Interviewer: One leucine in this site sits on a helix crowded with charged side chains. What protein is it in?

Designer: A lipoprotein from Paenibacillus larvae, the target for a 73-residue minibinder. The structures and changes in binding we discuss all come from prediction, not measurement.

Interviewer: The target sequence is: MLKKATAGVMIAALLVTGAACSKANDSSATSSPQSTQAAAKDNQGKVNNKAYLDARLAEEKVNTLFHEKKVDNKPVLNPAYGDKQRAVDFLGKYYDTALANQIVDHYLTDQKQGEAIVVKTDKFFQPSIIENKKEDIKFDDKSNADEVTFTTKDNLTYVMKKKGDTFIVMNVEKK

The starting binder is: SIREAIKRRLRRMIRINSRLIIDSLDGIYRLLQEAKRRGLSPAIARGIKTLEENEDMFSRKKVVAKAQLLELN

Modelled complex:
Amino acid sequence: MLKKATAGVMIAALLVTGAACSKANDSSATSSPQSTQAAAKDNQGKVNNKAYLDARLAEEKVNTLFHEKKVDNKPVLNPAYGDKQRAVDFLGKYYDTALANQIVDHYLTDQKQGEAIVVKTDKFFQPSIIENKKEDIKFDDKSNADEVTFTTKDNLTYVMKKKGDTFIVMNVEKK
Amino acid sequence: SIREAIKRRLRRMIRINSRLIIDSLDGIYRLLQEAKRRGLSPAIARGIKTLEENEDMFSRKKVVAKAQLLELN
């Protein structure tokens, strides 16, 4: 069943619902502190989950740039981010700048199809964290509120560092 | 097993809700892009602007929903 009634109205409803859920969640927090250690472990669990979700988001953004658009059946850089510098700037919101440059350099070719840059099809992140359940993730005990390290079931170790309200992928290494 | 029946029902509900979130967001995006190709009305222009201004938030909601579906797999 297509749930696409009036696009403008549906978008406004989704935004209001999302905002209300976030606000309600924050304002329902108990004012009573629990034991310092139990509260700290609960908070670190939420931080770890956030870092895991932000790593998944980061890879979804790579897919948006390099694995979703074609021109005349050739894979191209998403035209919304139309050149190398815009692609690097966009990924810099989710990845350390050096890593963002590595990813972009992996995908870009010198070829164009029309005005679009042709890209390689081999995924930079193979194996993909998107296929990893949170329960398959081993979080490093030295993780804290500003830096989370975890290892996937595929033995890839992610270092996530907080920047503002989100975690940025600083490094991904096979161990 | 009343507890197991409740767990199965809860998992089914979560799966349906997660799928709905993903499908609704993808559907709205497709509808607005299709409408943009036919011409920009003020309502369509506002809808596209809302999607662009909140792209990060919508992406995060989709990632949460996709992660939940994976957990229930």

How do they meet?

Designer: Mainly through the binder's second helix. Its R60 and V63 rest on that leucine, target L57, while its E55, R60 and K66 form salt bridges with target K61, D54 and E60.

Interviewer: The first round mutates the binder from G to A at position 47, L to V at 51 and E to Y at 71. What do the originals touch?

Designer: G47 has no lasting contact, and L51 grazes target I11. E71 lies against target K133 and hydrogen-bonds to the K134 backbone, near the like-charged E135. Predicted affinity falls. The binder shifts, V51 loses I11, and Y71 rests on E135 without the backbone bond. Those losses may outweigh removing the repulsion.

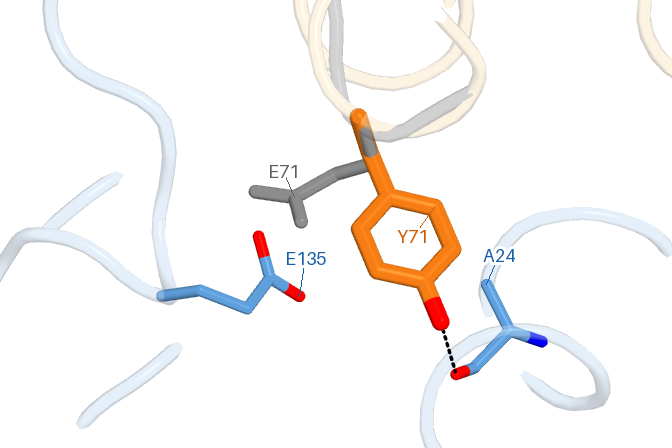
E to Y at position 71 near target A24 and E135, with the old binder overlaid on the new pose; old side chains are gray, new ones orange and target residues blue. Dashes in these pictures mark polar contacts in a single prediction; the discussion ignores those that don't recur across predictions.

Interviewer: What about L to V at position 25 and S to T at 41?

Designer: Neither L25, in the first helix, nor S41, in a loop, contacts the target steadily. The variant is expected to be a stronger binder and becomes the baseline. The pose moves, but neither replacement finds a steady partner, so contacts leave the gain unexplained.

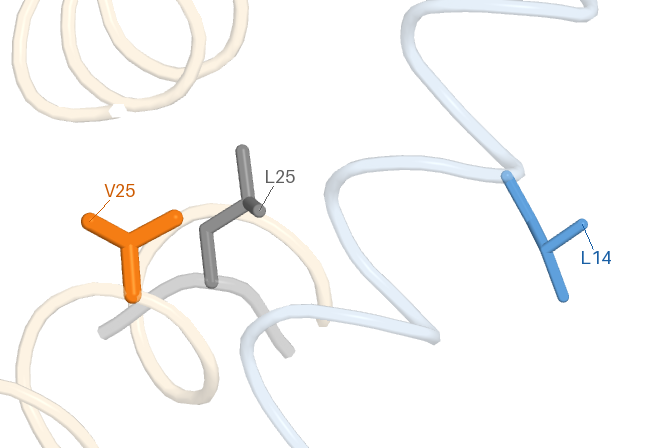
L to V at position 25, with target L14.

Interviewer: And R to N at position 60 with L to R at 70?

Designer: Besides bridging to target D54, R60 lies against L57 and T166, close to the positive K50. L70 nestles against target E131, N132 and K133. The pair is predicted to weaken binding greatly, and no reliable pose emerges. Asparagine lacks arginine's reach and charge, while arginine at 70 may clash electrostatically with K133.

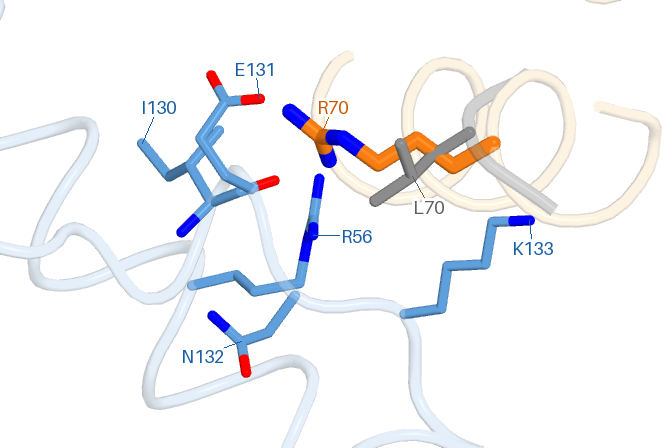
L to R at position 70, overlaid on the earlier pose, with target R56 and I130 through K133.

Interviewer: Suppose it is R to K at position 60 and L to Y at 70?

Designer: These replace the same D54 bridge and the same contact with target residues 131 to 133. Predicted affinity drops sharply, leaving the binder's placement uncertain. Lysine keeps the charge but lacks arginine's flat hydrogen-bonding tip, and tyrosine may be too bulky. Either could be responsible.

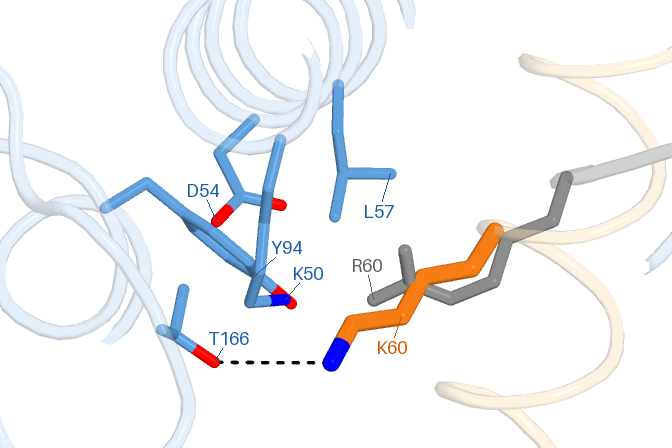
R to K at position 60, with target K50, D54, L57, Y94 and T166.

Interviewer: Next, N to L at position 54 and D to N at 56?

Designer: Binder N54 has no regular partner, and D56 hydrogen-bonds to target Y94. This is expected to be a much weaker binder. N56 keeps that bond and L54 finds nothing steady. As the pose shifts, binder Y29, E52 and E55 reach target T64, K93 and Y81 respectively, but E55 loses its bridge to K61. The new contacts apparently fail to compensate.

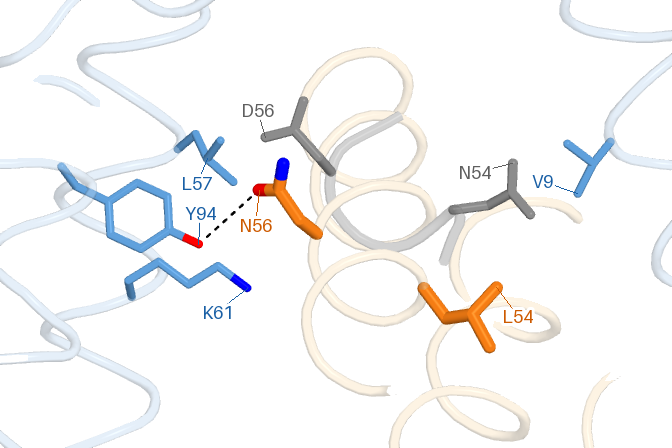
D to N at position 56 and N to L at 54, with target V9, L57, K61 and Y94.

Interviewer: How about Y to V at position 29 and N to P at 73?

Designer: Y29 makes no consistent contact, while the terminal N73 hydrogen-bonds through its backbone to target K133. The mutations are predicted to be highly deleterious, with no trustworthy pose. Proline restricts the backbone and lacks an amide hydrogen, which could disrupt that bond, though valine may contribute too.

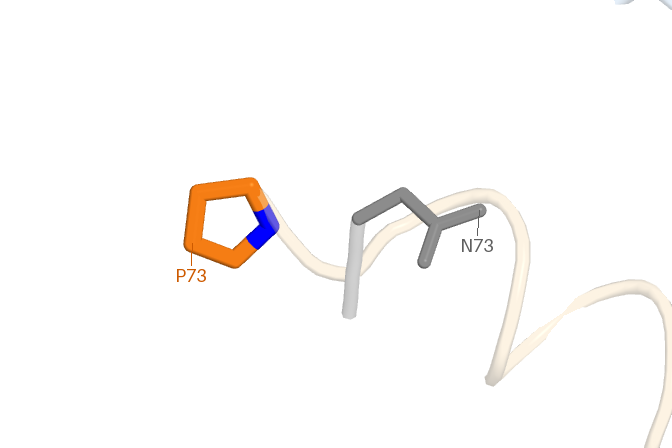
N to P at position 73, with no target residue near enough to draw.

Interviewer: Then L to W at position 31, L to N at 51 and E to Q at 55?

Designer: Neither leucine holds the target steadily in the baseline, whereas E55 pairs with target K61. Predicted affinity falls steeply, and the complex is poorly defined. Glutamine cannot form that salt bridge, and the other mutations might disturb packing between the binder's helices.

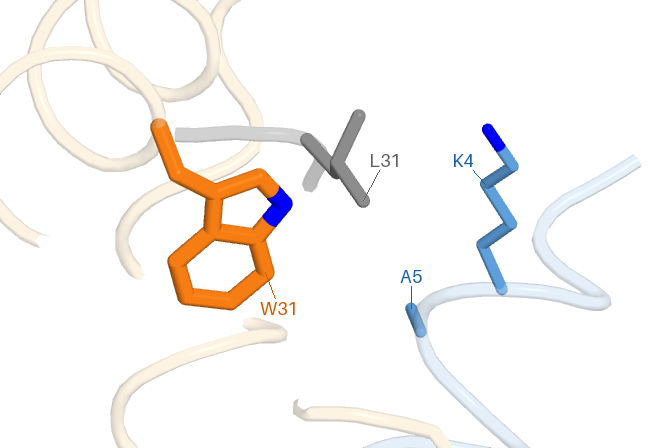
L to W at position 31, overlaid on the earlier pose, with target K4 and A5.

Interviewer: What happens with D to F at position 56 and L to Y at 70?

Designer: D56 supplies the bond to target Y94, and L70 the contact with E131 through K133. A far weaker binder is expected, with no dependable arrangement. Phenylalanine's ring cannot replace that hydrogen bond, and tyrosine at 70 is again a suspect, though never tested alone.

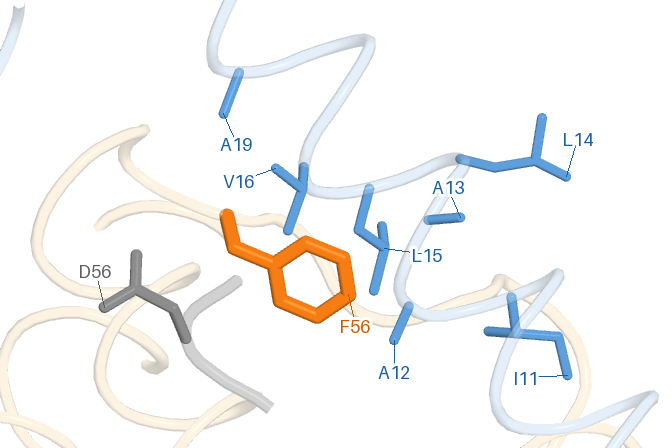
D to F at position 56, overlaid on the earlier pose, with target I11 through V16 and A19.

Interviewer: And R to L at position 60 with A to Y at 67?

Designer: R60 spans target D54, L57 and T166, and little A67 sits against target R56. This is predicted to weaken binding severely, and the pose is unresolved. Leucine gives up the salt bridge, while tyrosine may not fit where a methyl group does.

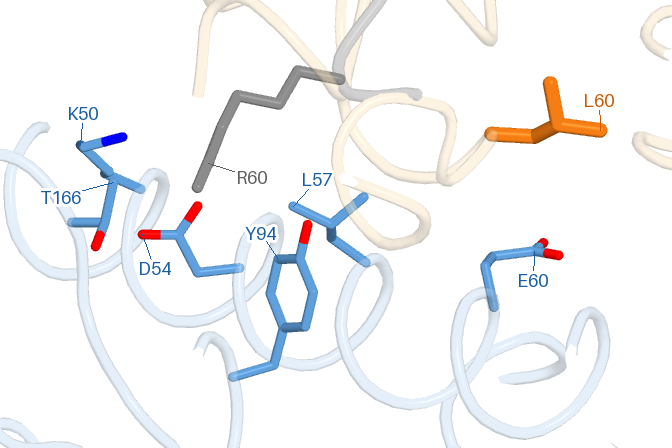
R to L at position 60, overlaid on the earlier pose, with target K50, D54, L57, E60, Y94 and T166.

Interviewer: Take I to M at position 21, L to F at 31 and K to D at 61.

Designer: I21 and L31 lack steady target contacts, and binder K61 only brushes target A19. Predicted affinity plunges, without a credible pose. The contacts don't explain it, although aspartate is a poor helix former and might unsettle the fold.

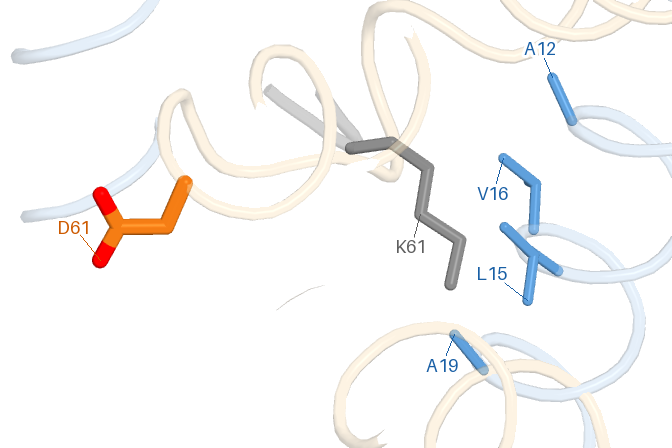
K to D at position 61, overlaid on the earlier pose, with target A12, L15, V16 and A19.

Interviewer: What about A to V at position 35, N to Y at 54 and E to Q at 71?

Designer: A35 and N54 have no steady partners. E71 bonds to the target's K134 backbone, beside the negative E135. The combination is predicted to strengthen binding greatly and becomes the baseline. Y54 now lies against target I11, Q71 only skims E135, and V35 still has no partner. The pose shifts, bringing binder I28 onto target A80 and Y29 onto P79 and A80. Added nonpolar contact and reduced repulsion plausibly help, but no single mutation can take the credit.

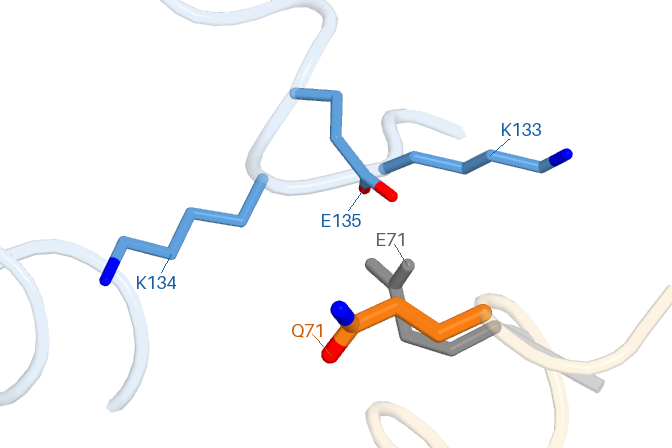
E to Q at position 71, with target K133, K134 and E135.

Interviewer: From there, D to Q at position 26, V to L at 63 and Q to I at 71?

Designer: In this baseline D26 bridges to target K69, V63 covers target L53 and L57, and Q71 skims E135. The mutations are predicted to be strongly deleterious. Q26 and I71 hold nothing, while L63 keeps both leucines. The binder moves, and its Y29, R60 and A67 lose, respectively, contact with A80, a hydrogen bond to T166 and contact with R56. The missing bridge may matter, or the larger leucine may push the helix away.

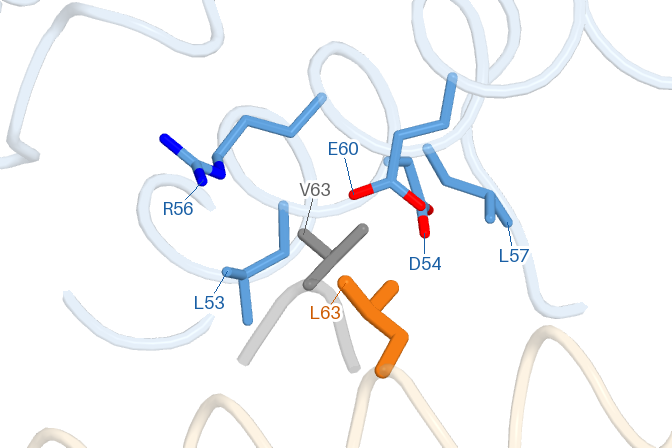
V to L at position 63, with target L53, D54, R56, L57 and E60.

Interviewer: Now L to F at position 32, K to G at 66 and A to V at 67?

Designer: L32 leans on target A80 and R86, K66 pairs with target E60, and A67 meets R56. Predicted affinity falls a long way, and the docking is uncertain. Glycine removes a bridge and tends to loosen helices, while the other two add bulk at existing contacts.

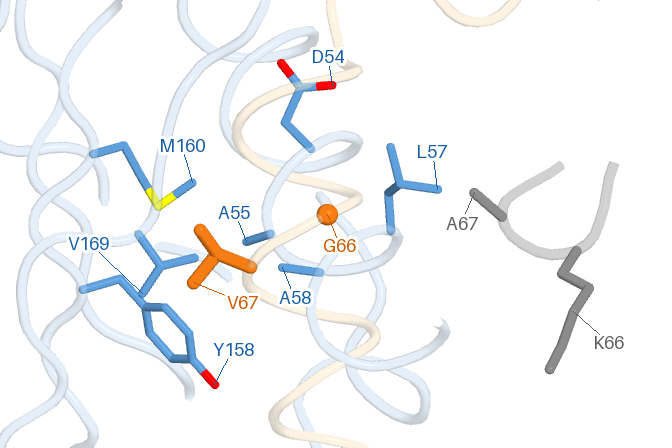
K to G at position 66 and A to V at 67, overlaid on the earlier pose, with target residues including D54, L57 and Y158.

Interviewer: And E to M at position 55 with L to A at 70?

Designer: E55 bridges to target K61 and here also touches F90, while L70 covers E131 through K133. A weaker binder is expected. M55 keeps F90 but loses the bridge, and A70 scarcely reaches K133. In the shifted pose, binder E52 gains target Y81 and K93, while A67 leaves R56. The lost charge pair and packing probably outweigh those gains.

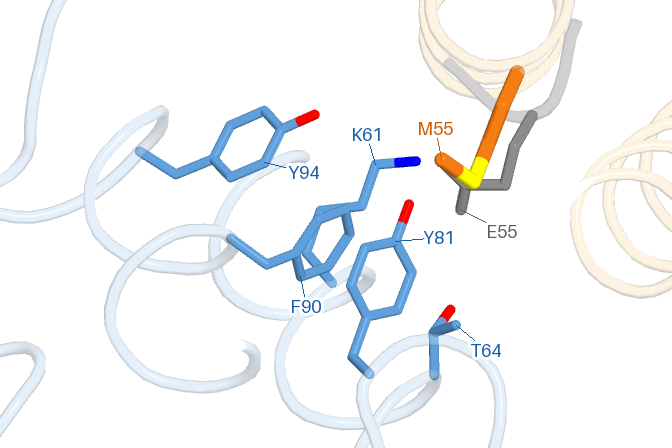
E to M at position 55, with target K61, T64, Y81, F90 and Y94.

Interviewer: What of V to P at position 25, L to M at 32 and V to R at 63?

Designer: V25 lightly touches target N78, A80 and Y81, L32 rests on A80 and R86, and V63 on L53 and L57. This is predicted to weaken binding drastically, with no convincing pose. Proline may kink the first helix, and arginine puts charge against two leucines.

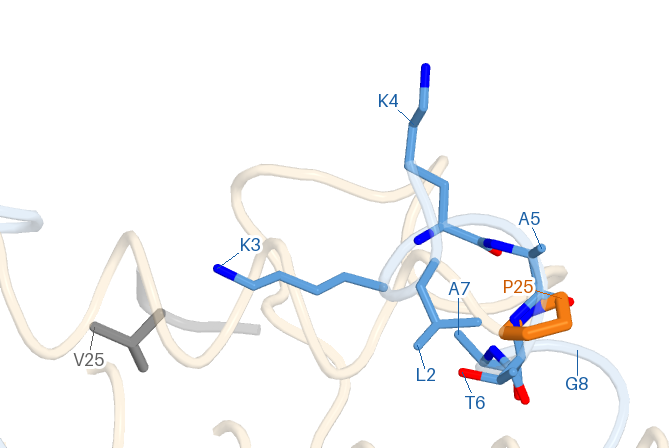
V to P at position 25, overlaid on the earlier pose, with target L2 through G8.

Interviewer: Which design comes out best overall?

Designer: The one carrying V25, V35, T41, Y54 and Q71. It has a confidently modelled interface and is expected to be a much stronger binder than the start: SIREAIKRRLRRMIRINSRLIIDSVDGIYRLLQEVKRRGLTPAIARGIKTLEEYEDMFSRKKVVAKAQLLQLN

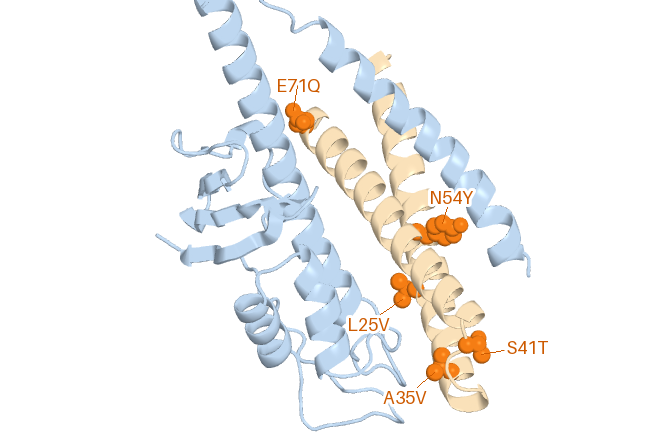
The final complex, with the target pale blue, the binder pale orange and side chains that differ from the start as orange spheres.

Interviewer: So what does this target want?

Designer: The predictions favor complementary charges along the second helix: binder E55 for target K61, R60 for D54 and K66 for E60, with D56 hydrogen-bonding to Y94. Between them, they favor modest nonpolar side chains: V63 on the target's leucines, A67 against R56 and L70 against residues 131 to 133. The best design also has an aromatic at 54 against I11 and a neutral amide at 71. Its first helix sets I28, Y29 and L32 around target A80, while D26 and K36 bridge to target K69 and E115.

The predictions disfavor removing salt bridges, enlarging snug side chains, and putting proline or glycine in the helices. Since every round combines mutations, each single-position preference remains an inference.